# Minibinder substitutions against a bacterial pyrophosphokinase

The target is bacterial 2-amino-4-hydroxy-6-hydroxymethyldihydropteridine pyrophosphokinase.

Target sequence: MARIALSLGSNLGNKRDNIAKALAALDQGGARIVACSADYRTEPWGSIDQDWFVNACAVAETDLTPGDLLALCLRVERELGRVREVRWGPRVIDIDIITYDDLQVGTPTLTLPHPYVAERAFVLLPLAEIAPELNVGGRSVADMLANVSANGIAKLP

Starting binder: MTLRERKDAAESPEEALAVLAAQRERMARFLAYARRVRARGGPLAAVRRRMKEEEQLYKQLLRAYYDRFVRDQ

Computed backbone of the complex, before any changes:
Amino acid sequence: MARIALSLGSNLGNKRDNIAKALAALDQGGARIVACSADYRTEPWGSIDQDWFVNACAVAETDLTPGDLLALCLRVERELGRVREVRWGPRVIDIDIITYDDLQVGTPTLTLPHPYVAERAFVLLPLAEIAPELNVGGRSVADMLANVSANGIAKLP
Amino acid sequence: MTLRERKDAAESPEEALAVLAAQRERMARFLAYARRVRARGGPLAAVRRRMKEEEQLYKQLLRAYYDRFVRDQ
Repeated sequence: MARIALSLGSNLGNKRDNIAKALAALDQGGARIVACSADYRTEPWGSIDQDWFVNACAVAETDLTPGDLLALCLRVERELGRVREVRWGPRVIDIDIITYDDLQVGTPTLTLPHPYVAERAFVLLPLAEIAPELNVGGRSVADMLANVSANGIAKLP
Repeated sequence: MTLRERKDAAESPEEALAVLAAQRERMARFLAYARRVRARGGPLAAVRRRMKEEEQLYKQLLRAYYDRFVRDQ
């Protein structure tokens, strides 16, 4: 039984519904959701094709290996995207594994902890809501959040 | 040849994993660069945009690898 942290984001379609469906599919697929943040709205960063993102984080428990957890996440992303009939087109959901217990993994397919977490307020803010003391690469989520700007991110009701 | 073009030309799991490894290494080098820019108070907007682009490419490569070479349910 491992404890994991996940980040979910959607900027296409019914974004909050996509996140809710992804969480349910992860839970049914072997990543049992223990805690889930509120949804947060993130303003786009200057993209001409922008739409705003909805982001949320979850803590889960799993008996899946890191590789099987990755496969589950990719399957959920693909299955939600199937409604659009394009295999590599715009995806409706992004699921990232942030931590898997205290493991450090560095393979071509998987990096744990997620390498960009310390730079991402749209991950740190929702994650701090549910796991402020979670240690990521030697720093707590709360500590990392204090060192980034959260401008353009708002909690949704 | 771009990493996306190399992905499309890959004929084996090993070639596709090499493309993923190359992109992962590029992400790591750019993260180190981005942190140096941040530490000296340099302009961050372009750096943050490039970080997003590099990760999106990695994610596209990863999904393609799984679709082609890992069992699909």

All structures and binding outcomes here are computed predictions, and none has been measured.

## 1. How does M27L+L31A compare with the starting binder?

It is level by the score, so the starting binder remains the reference, the best design so far and the parent of the next mutant. In binder helix 2, Leu27 rests against target Tyr116 as methionine did. The shorter Ala31 also reaches Tyr116, but both it and binder Met51 lose contact with target Glu119, apparently at little cost.

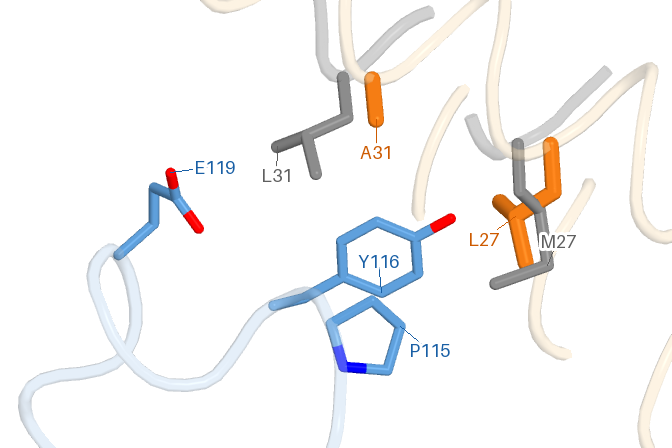
M27L+L31A beside target Pro115, Tyr116 and Glu119, with old side chains gray, new ones orange and target residues blue. Throughout, dashed lines are the polar contacts of just the one model drawn; the text goes by what most predictions agree on, which may be fewer bonds.

## 2. What does R24E+A64E do?

This mutant is far inferior by the score and cannot be placed reliably on the target. In the reference, binder Arg24 lies against target Gly106 and hydrogen-bonds to Thr111 and the Thr107 backbone, while binder Ala64 touches target Trp88. Glutamate cannot donate hydrogen bonds as arginine does, which may explain the drop, though either substitution could be responsible.

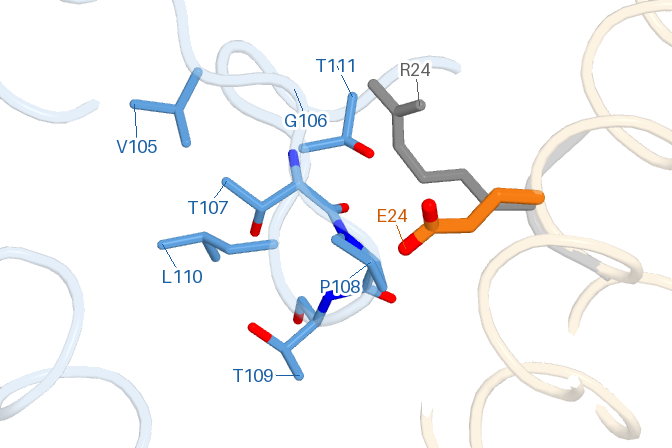
R24E laid onto the reference pose, beside target residues Val105 through Thr111.

## 3. What comes of A64S?

The score is essentially unchanged. Ala64, in binder helix 3, sets its methyl group against target Trp88, whereas the more polar serine finds no lasting partner. This small contact seems dispensable.

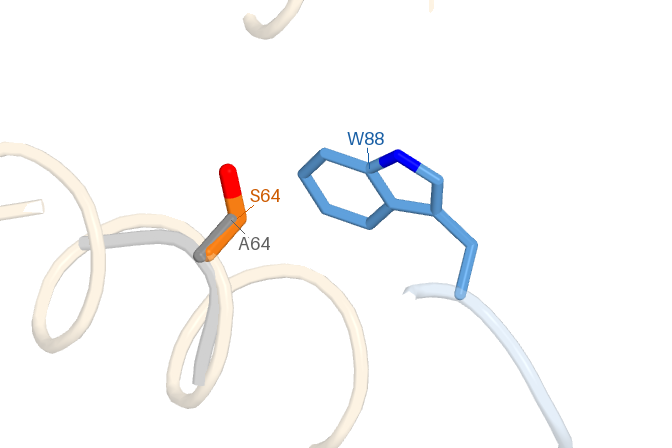
A64S next to target Trp88.

## 4. How does L31F+Q56Y fare?

It ties with the reference. Binder Phe31 keeps leucine's contacts with target Tyr116 and Glu119. In helix 3, Tyr56 replaces an unengaged glutamine, touching target Trp88 and Arg91 and hydrogen-bonding to the Trp88 backbone. Binder Arg4 also reaches Trp88. Losses may offset these gains: binder Arg24 lets go of target Gly106 and Thr111, and binder Met51 of target Glu119.

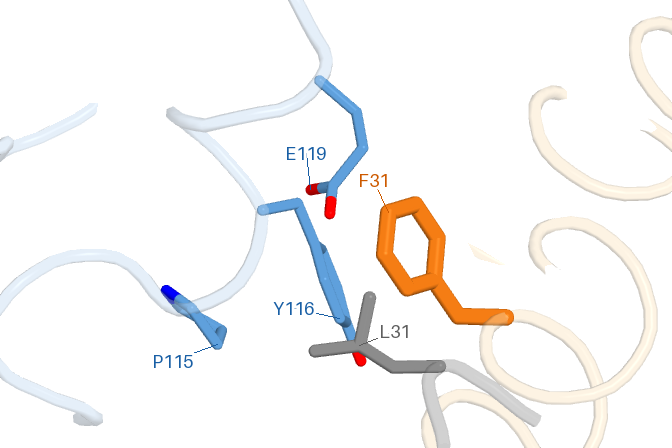
L31F with target Pro115, Tyr116 and Glu119.

## 5. What is the effect of D72E?

By the score, there is almost none. The substitution lengthens an acidic side chain in the binder's terminal loop, and neither version holds a stable contact with the target.

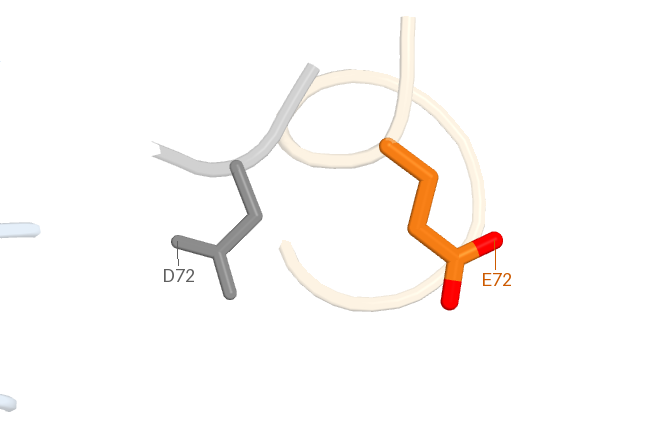
D72E, with the old binder laid onto the new pose and no target residue near enough to draw.

## 6. Where does Y58Q+R63A stand?

It is greatly inferior by the score, with no dependable binding pose predicted. In helix 3 of the reference, Tyr58 hydrogen-bonds to the target backbone at Pro108 and Thr109, and Arg63 forms salt bridges with target Glu77 and Asp94 while lying against the like-charged Arg91. Alanine cannot make those bridges, and glutamine lacks tyrosine's ring and reach. Both losses are plausible causes, and this mutant cannot separate them.

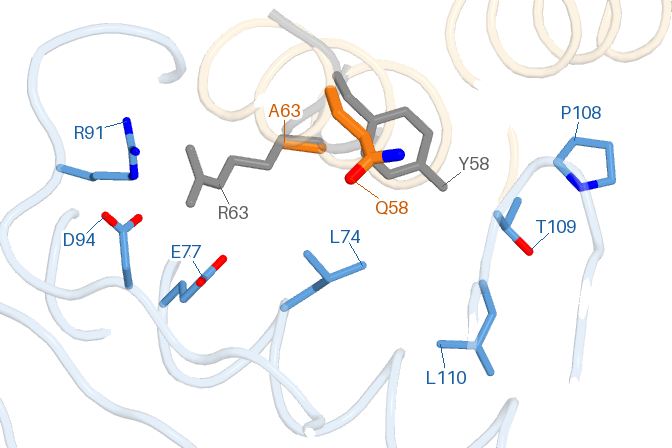
Y58Q+R63A laid onto the reference pose, near target Glu77, Arg91, Asp94, Pro108 and Thr109.

## 7. What happens with R24H+L62V?

The mutant is inferior by the score. Binder His24 keeps the hydrogen bond to target Thr111 but loses arginine's hold on Gly106 and the Thr107 backbone. In helix 3, Val62 touches target Thr109 but, unlike leucine, misses Leu74. Both new side chains are shorter, so lost reach is a likely reason, despite a new hydrogen bond from binder Tyr58 to the target Leu110 backbone.

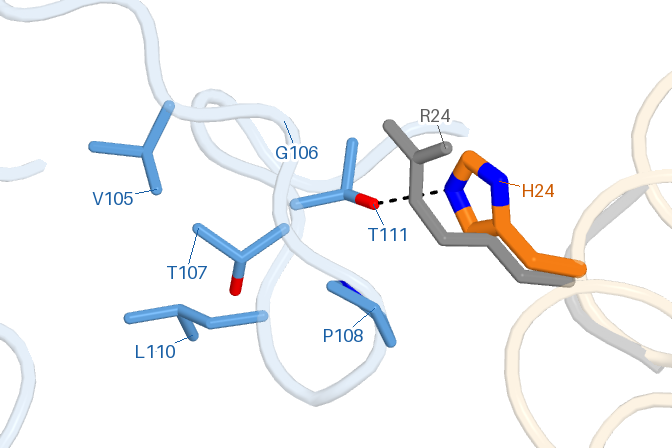
R24H beside target Gly106, Thr107, Pro108 and Thr111.

## 8. How does R48L compare?

It is superior by the score and becomes the reference. Position 48, in binder helix 3, lies against target Trp45 before and after the substitution. Leucine may suit the indole ring better because it offers a compact nonpolar surface without a charge. Farther along the helix, binder Asp67 gains a salt bridge to target Arg91, which could also contribute.

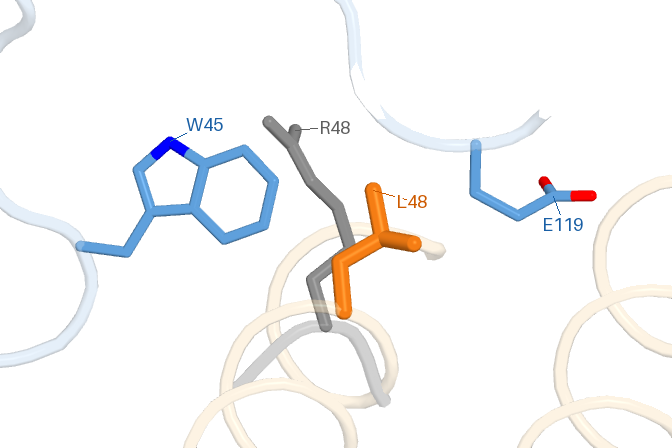
R48L with target Trp45 and Glu119.

## 9. What does K52N+R71F do?

By the score this mutant is superior, and both substitutions join R48L in the reference. Binder Lys52 only grazed target Trp45, Phe53 and Arg120, whereas the neutral Asn52 hydrogen-bonds to Arg120. At the end of helix 3, Phe71 replaces an unengaged arginine and settles against target Ala71, Leu74, Arg75 and Arg78. Binder Asp72 also gains a salt bridge to Arg78. Each substitution removes a positive charge near target arginines and adds contact, so either or both may help.

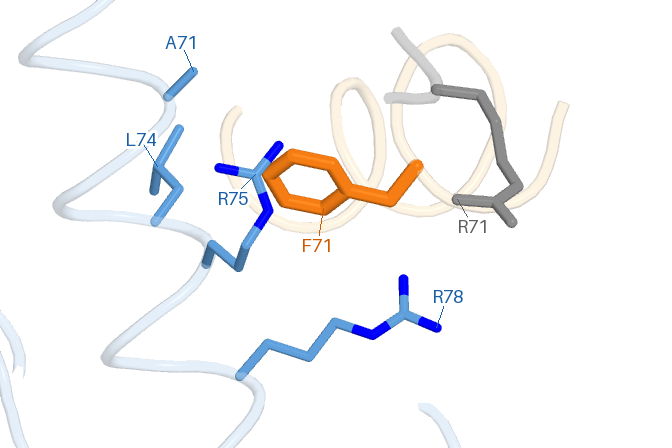
R71F beside target Ala71, Leu74, Arg75 and Arg78.

## 10. What comes of E55D?

It scores on a par with the reference and is not kept. In binder helix 3, the shorter Asp55 loses the hydrogen bond to target His114, which therefore seems optional. Like glutamate, it touches target Tyr116, forms a salt bridge with Arg120 and sits near the like-charged Asp96.

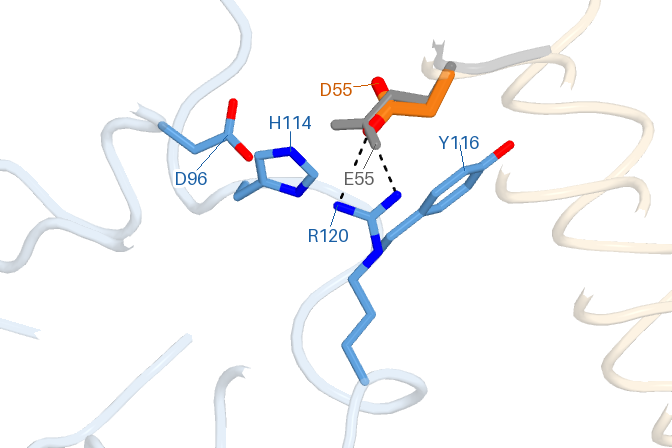
E55D among target Asp96, His114, Tyr116 and Arg120.

## 11. How does Y58F+Y65F fare?

The score stays about where it was. Without its hydroxyl, binder residue 58 trades hydrogen bonds to the target Pro108 and Thr109 backbone for nonpolar contact with Thr109. Binder Phe65 only brushes Thr109, where tyrosine rested against it. Neither hydroxyl appears essential, so those hydrogen bonds alone are unlikely to explain the Y58Q+R63A result.

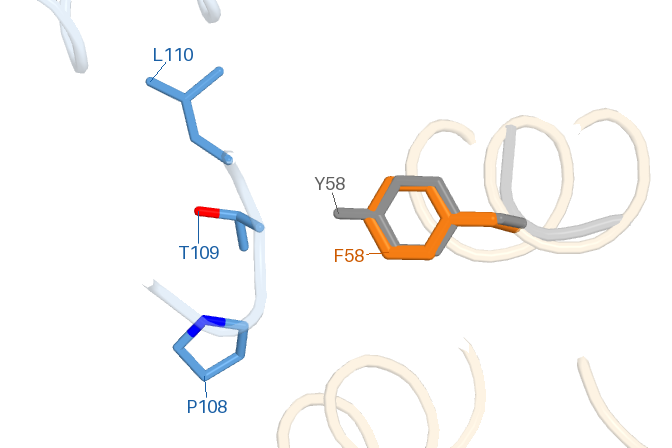
Y58F next to target Pro108, Thr109 and Leu110.

## 12. Where does E55D+A64N stand?

It is neither superior nor inferior by the score. Binder Asp55 again gives up target His114 while keeping Tyr116 and Arg120. Binder Asn64 has only marginal contact with target Trp88, and, as with serine, weakening alanine's contact there seems to matter little.

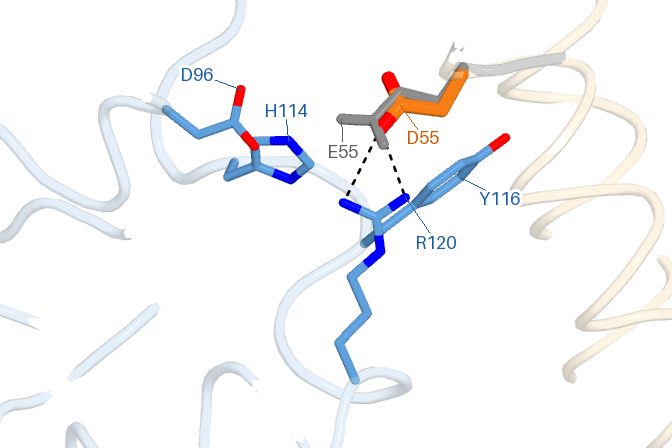
E55D with target Asp96, His114, Tyr116 and Arg120.

## 13. What happens with K7F+F30L?

The pair is superior by the score and is carried into the reference. In binder helix 1, Phe7 takes over lysine's contact with target Trp88, and an aromatic ring is plausibly a better partner for the indole. In helix 2, residue 30 only skims target Tyr116 in either form. Elsewhere, binder Asp8 gains a salt bridge to target Arg87, binder Gln60 a hydrogen bond to the Trp88 backbone, and binder Leu17 a contact with target Pro108. Much of the change centers on Trp88, but neither substitution is tested alone.

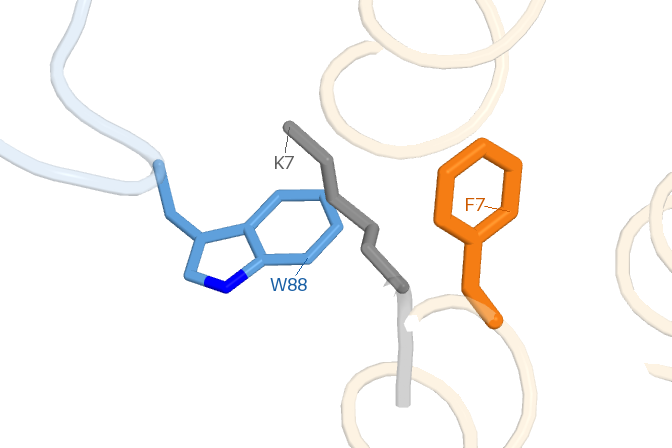
K7F beside target Trp88.

## 14. What is the effect of R38D+K59R?

The mutant matches the reference by the score and is set aside. In binder helix 2, Asp38 loses arginine's salt bridge to target Glu119 and hydrogen bond to the Asn147 backbone. In helix 3, Arg59 preserves lysine's bridges to target Glu77 and Asp96 and also touches Asp94, while binder Arg63 gains a hydrogen bond to the target Ile93 backbone. Either Arg38 contributes little or the gains mask its loss.

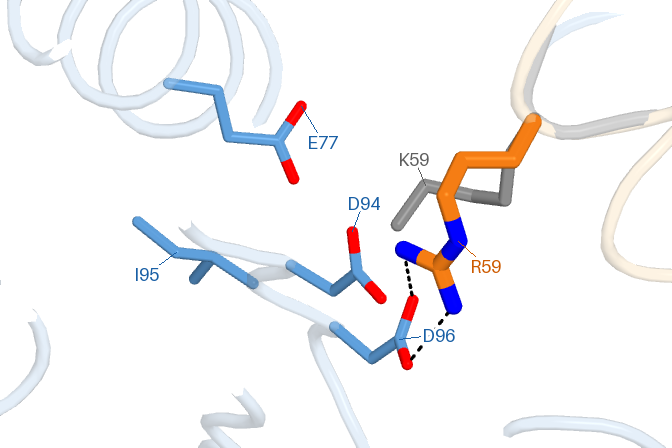
K59R near target Glu77, Asp94, Ile95 and Asp96.

## 15. How does L20Q compare?

The two designs score alike. In binder helix 2, Gln20 lies against target Pro108 as leucine did, so a polar side chain can apparently serve here. Binder Leu17, Leu31 and Tyr65 lose their respective contacts with target Pro108, Glu119 and Thr109, with no clear penalty.

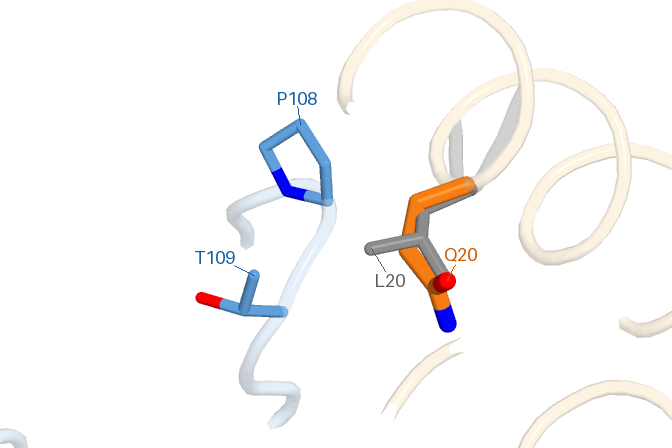
L20Q beside target Pro108 and Thr109.

## 16. What does N52D do?

It leaves the score much the same. Binder Asp52 turns asparagine's hydrogen bond with target Arg120 into a salt bridge and adds a hydrogen bond to target Trp45. These contacts look favorable and do not explain the lack of gain.

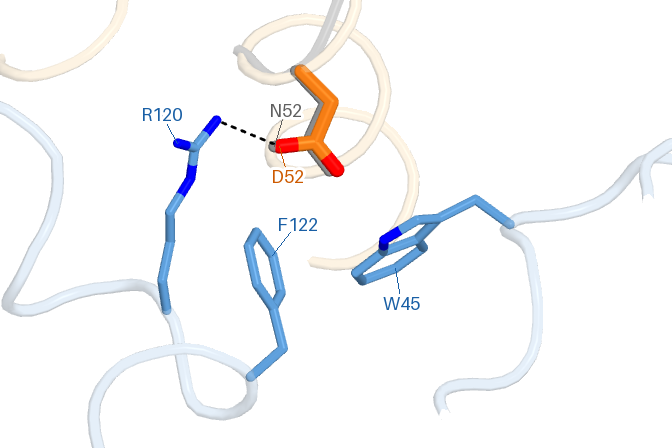
N52D with target Trp45, Arg120 and Phe122.

## 17. What comes of Y66M?

By the score, it is a draw. Tyr66, in binder helix 3, covers target Leu70, Ala71, Leu74 and Thr109, while methionine keeps only Ala71 and Leu74. A flexible nonpolar side chain seems enough for this largely hydrophobic patch.

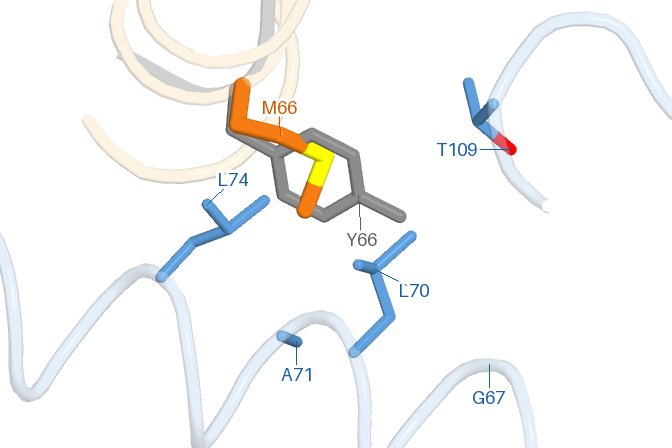
Y66M near target Leu70, Ala71, Leu74 and Thr109.

## 18. How does F71A+D72P fare?

This mutant is even with the reference by the score. Binder residue 71 loses its ring contacts with target Ala71, Leu74, Arg75 and Arg78, and instead hydrogen-bonds to Arg78 through its own backbone. Binder Pro72 gives up the salt bridge to that arginine. Binder Tyr66 exchanges contacts with target Leu70 and Thr109 for a hydrogen bond to the target Ala71 backbone. The new bonds may compensate, or the earlier K52N+R71F gain may owe little to the ring.

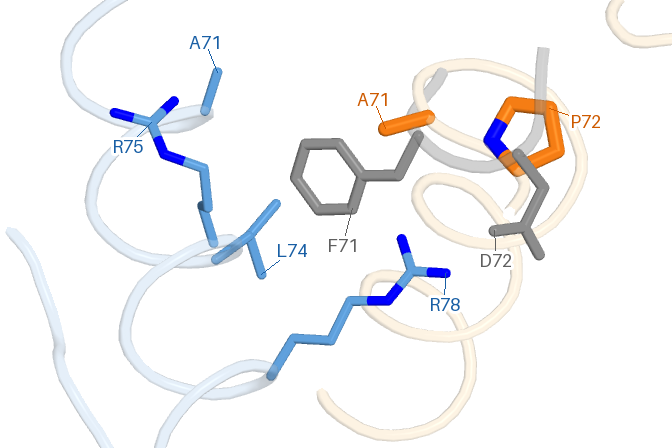
F71A+D72P beside target Ala71, Leu74, Arg75 and Arg78.

## Which design ranks highest?

The best is mutant 13, which carries K7F+F30L+R48L+K52N+R71F. It is far superior to the starting binder by the score, and its interface is predicted with confidence.

Final sequence: MTLRERFDAAESPEEALAVLAAQRERMARLLAYARRVRARGGPLAAVLRRMNEEEQLYKQLLRAYYDRFVFDQ

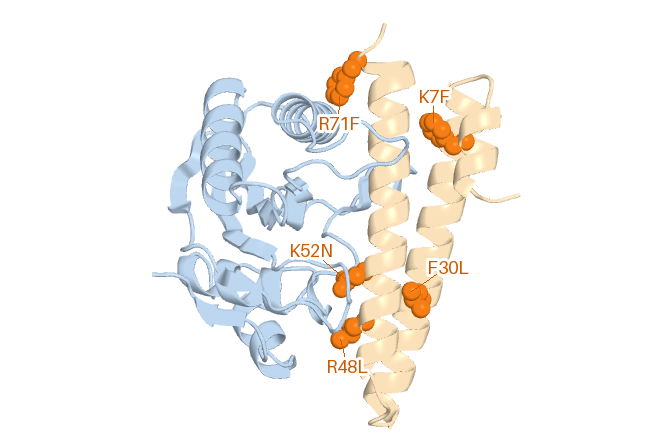
The whole final complex, with the target pale blue, the binder pale orange and the side chains that differ from the start as orange spheres.

## What does this target want from a binder?

The predictions favor keeping binder Arg24 along target Gly106, Thr107 and Thr111, an aromatic ring at binder position 58 near target Thr109, and binder Leu62 reaching target Leu74. They also favor positive side chains at binder positions 59 and 63, facing the target's acidic Glu77, Asp94 and Asp96. At binder position 55, either acidic residue pairs with target Arg120.

Around this core, the higher-ranked designs have nonpolar residues near the target's tryptophans: phenylalanine at 7 by Trp88, and leucine at 48 by Trp45, although binder Arg49 makes that contact in the final complex. They also lack positive charge at binder positions 52 and 71, near target arginines. Binder positions 20, 27, 31, 65, 66 and 72 tolerate the alternatives tried, and 64 accepts small neutral residues.

The predictions disfavor glutamates at 24 and 64, shorter side chains at 24 and 62, and losing the ring at 58 together with the charge at 63. Each of these warnings rests on a pair of substitutions, so the cost of any one remains uncertain.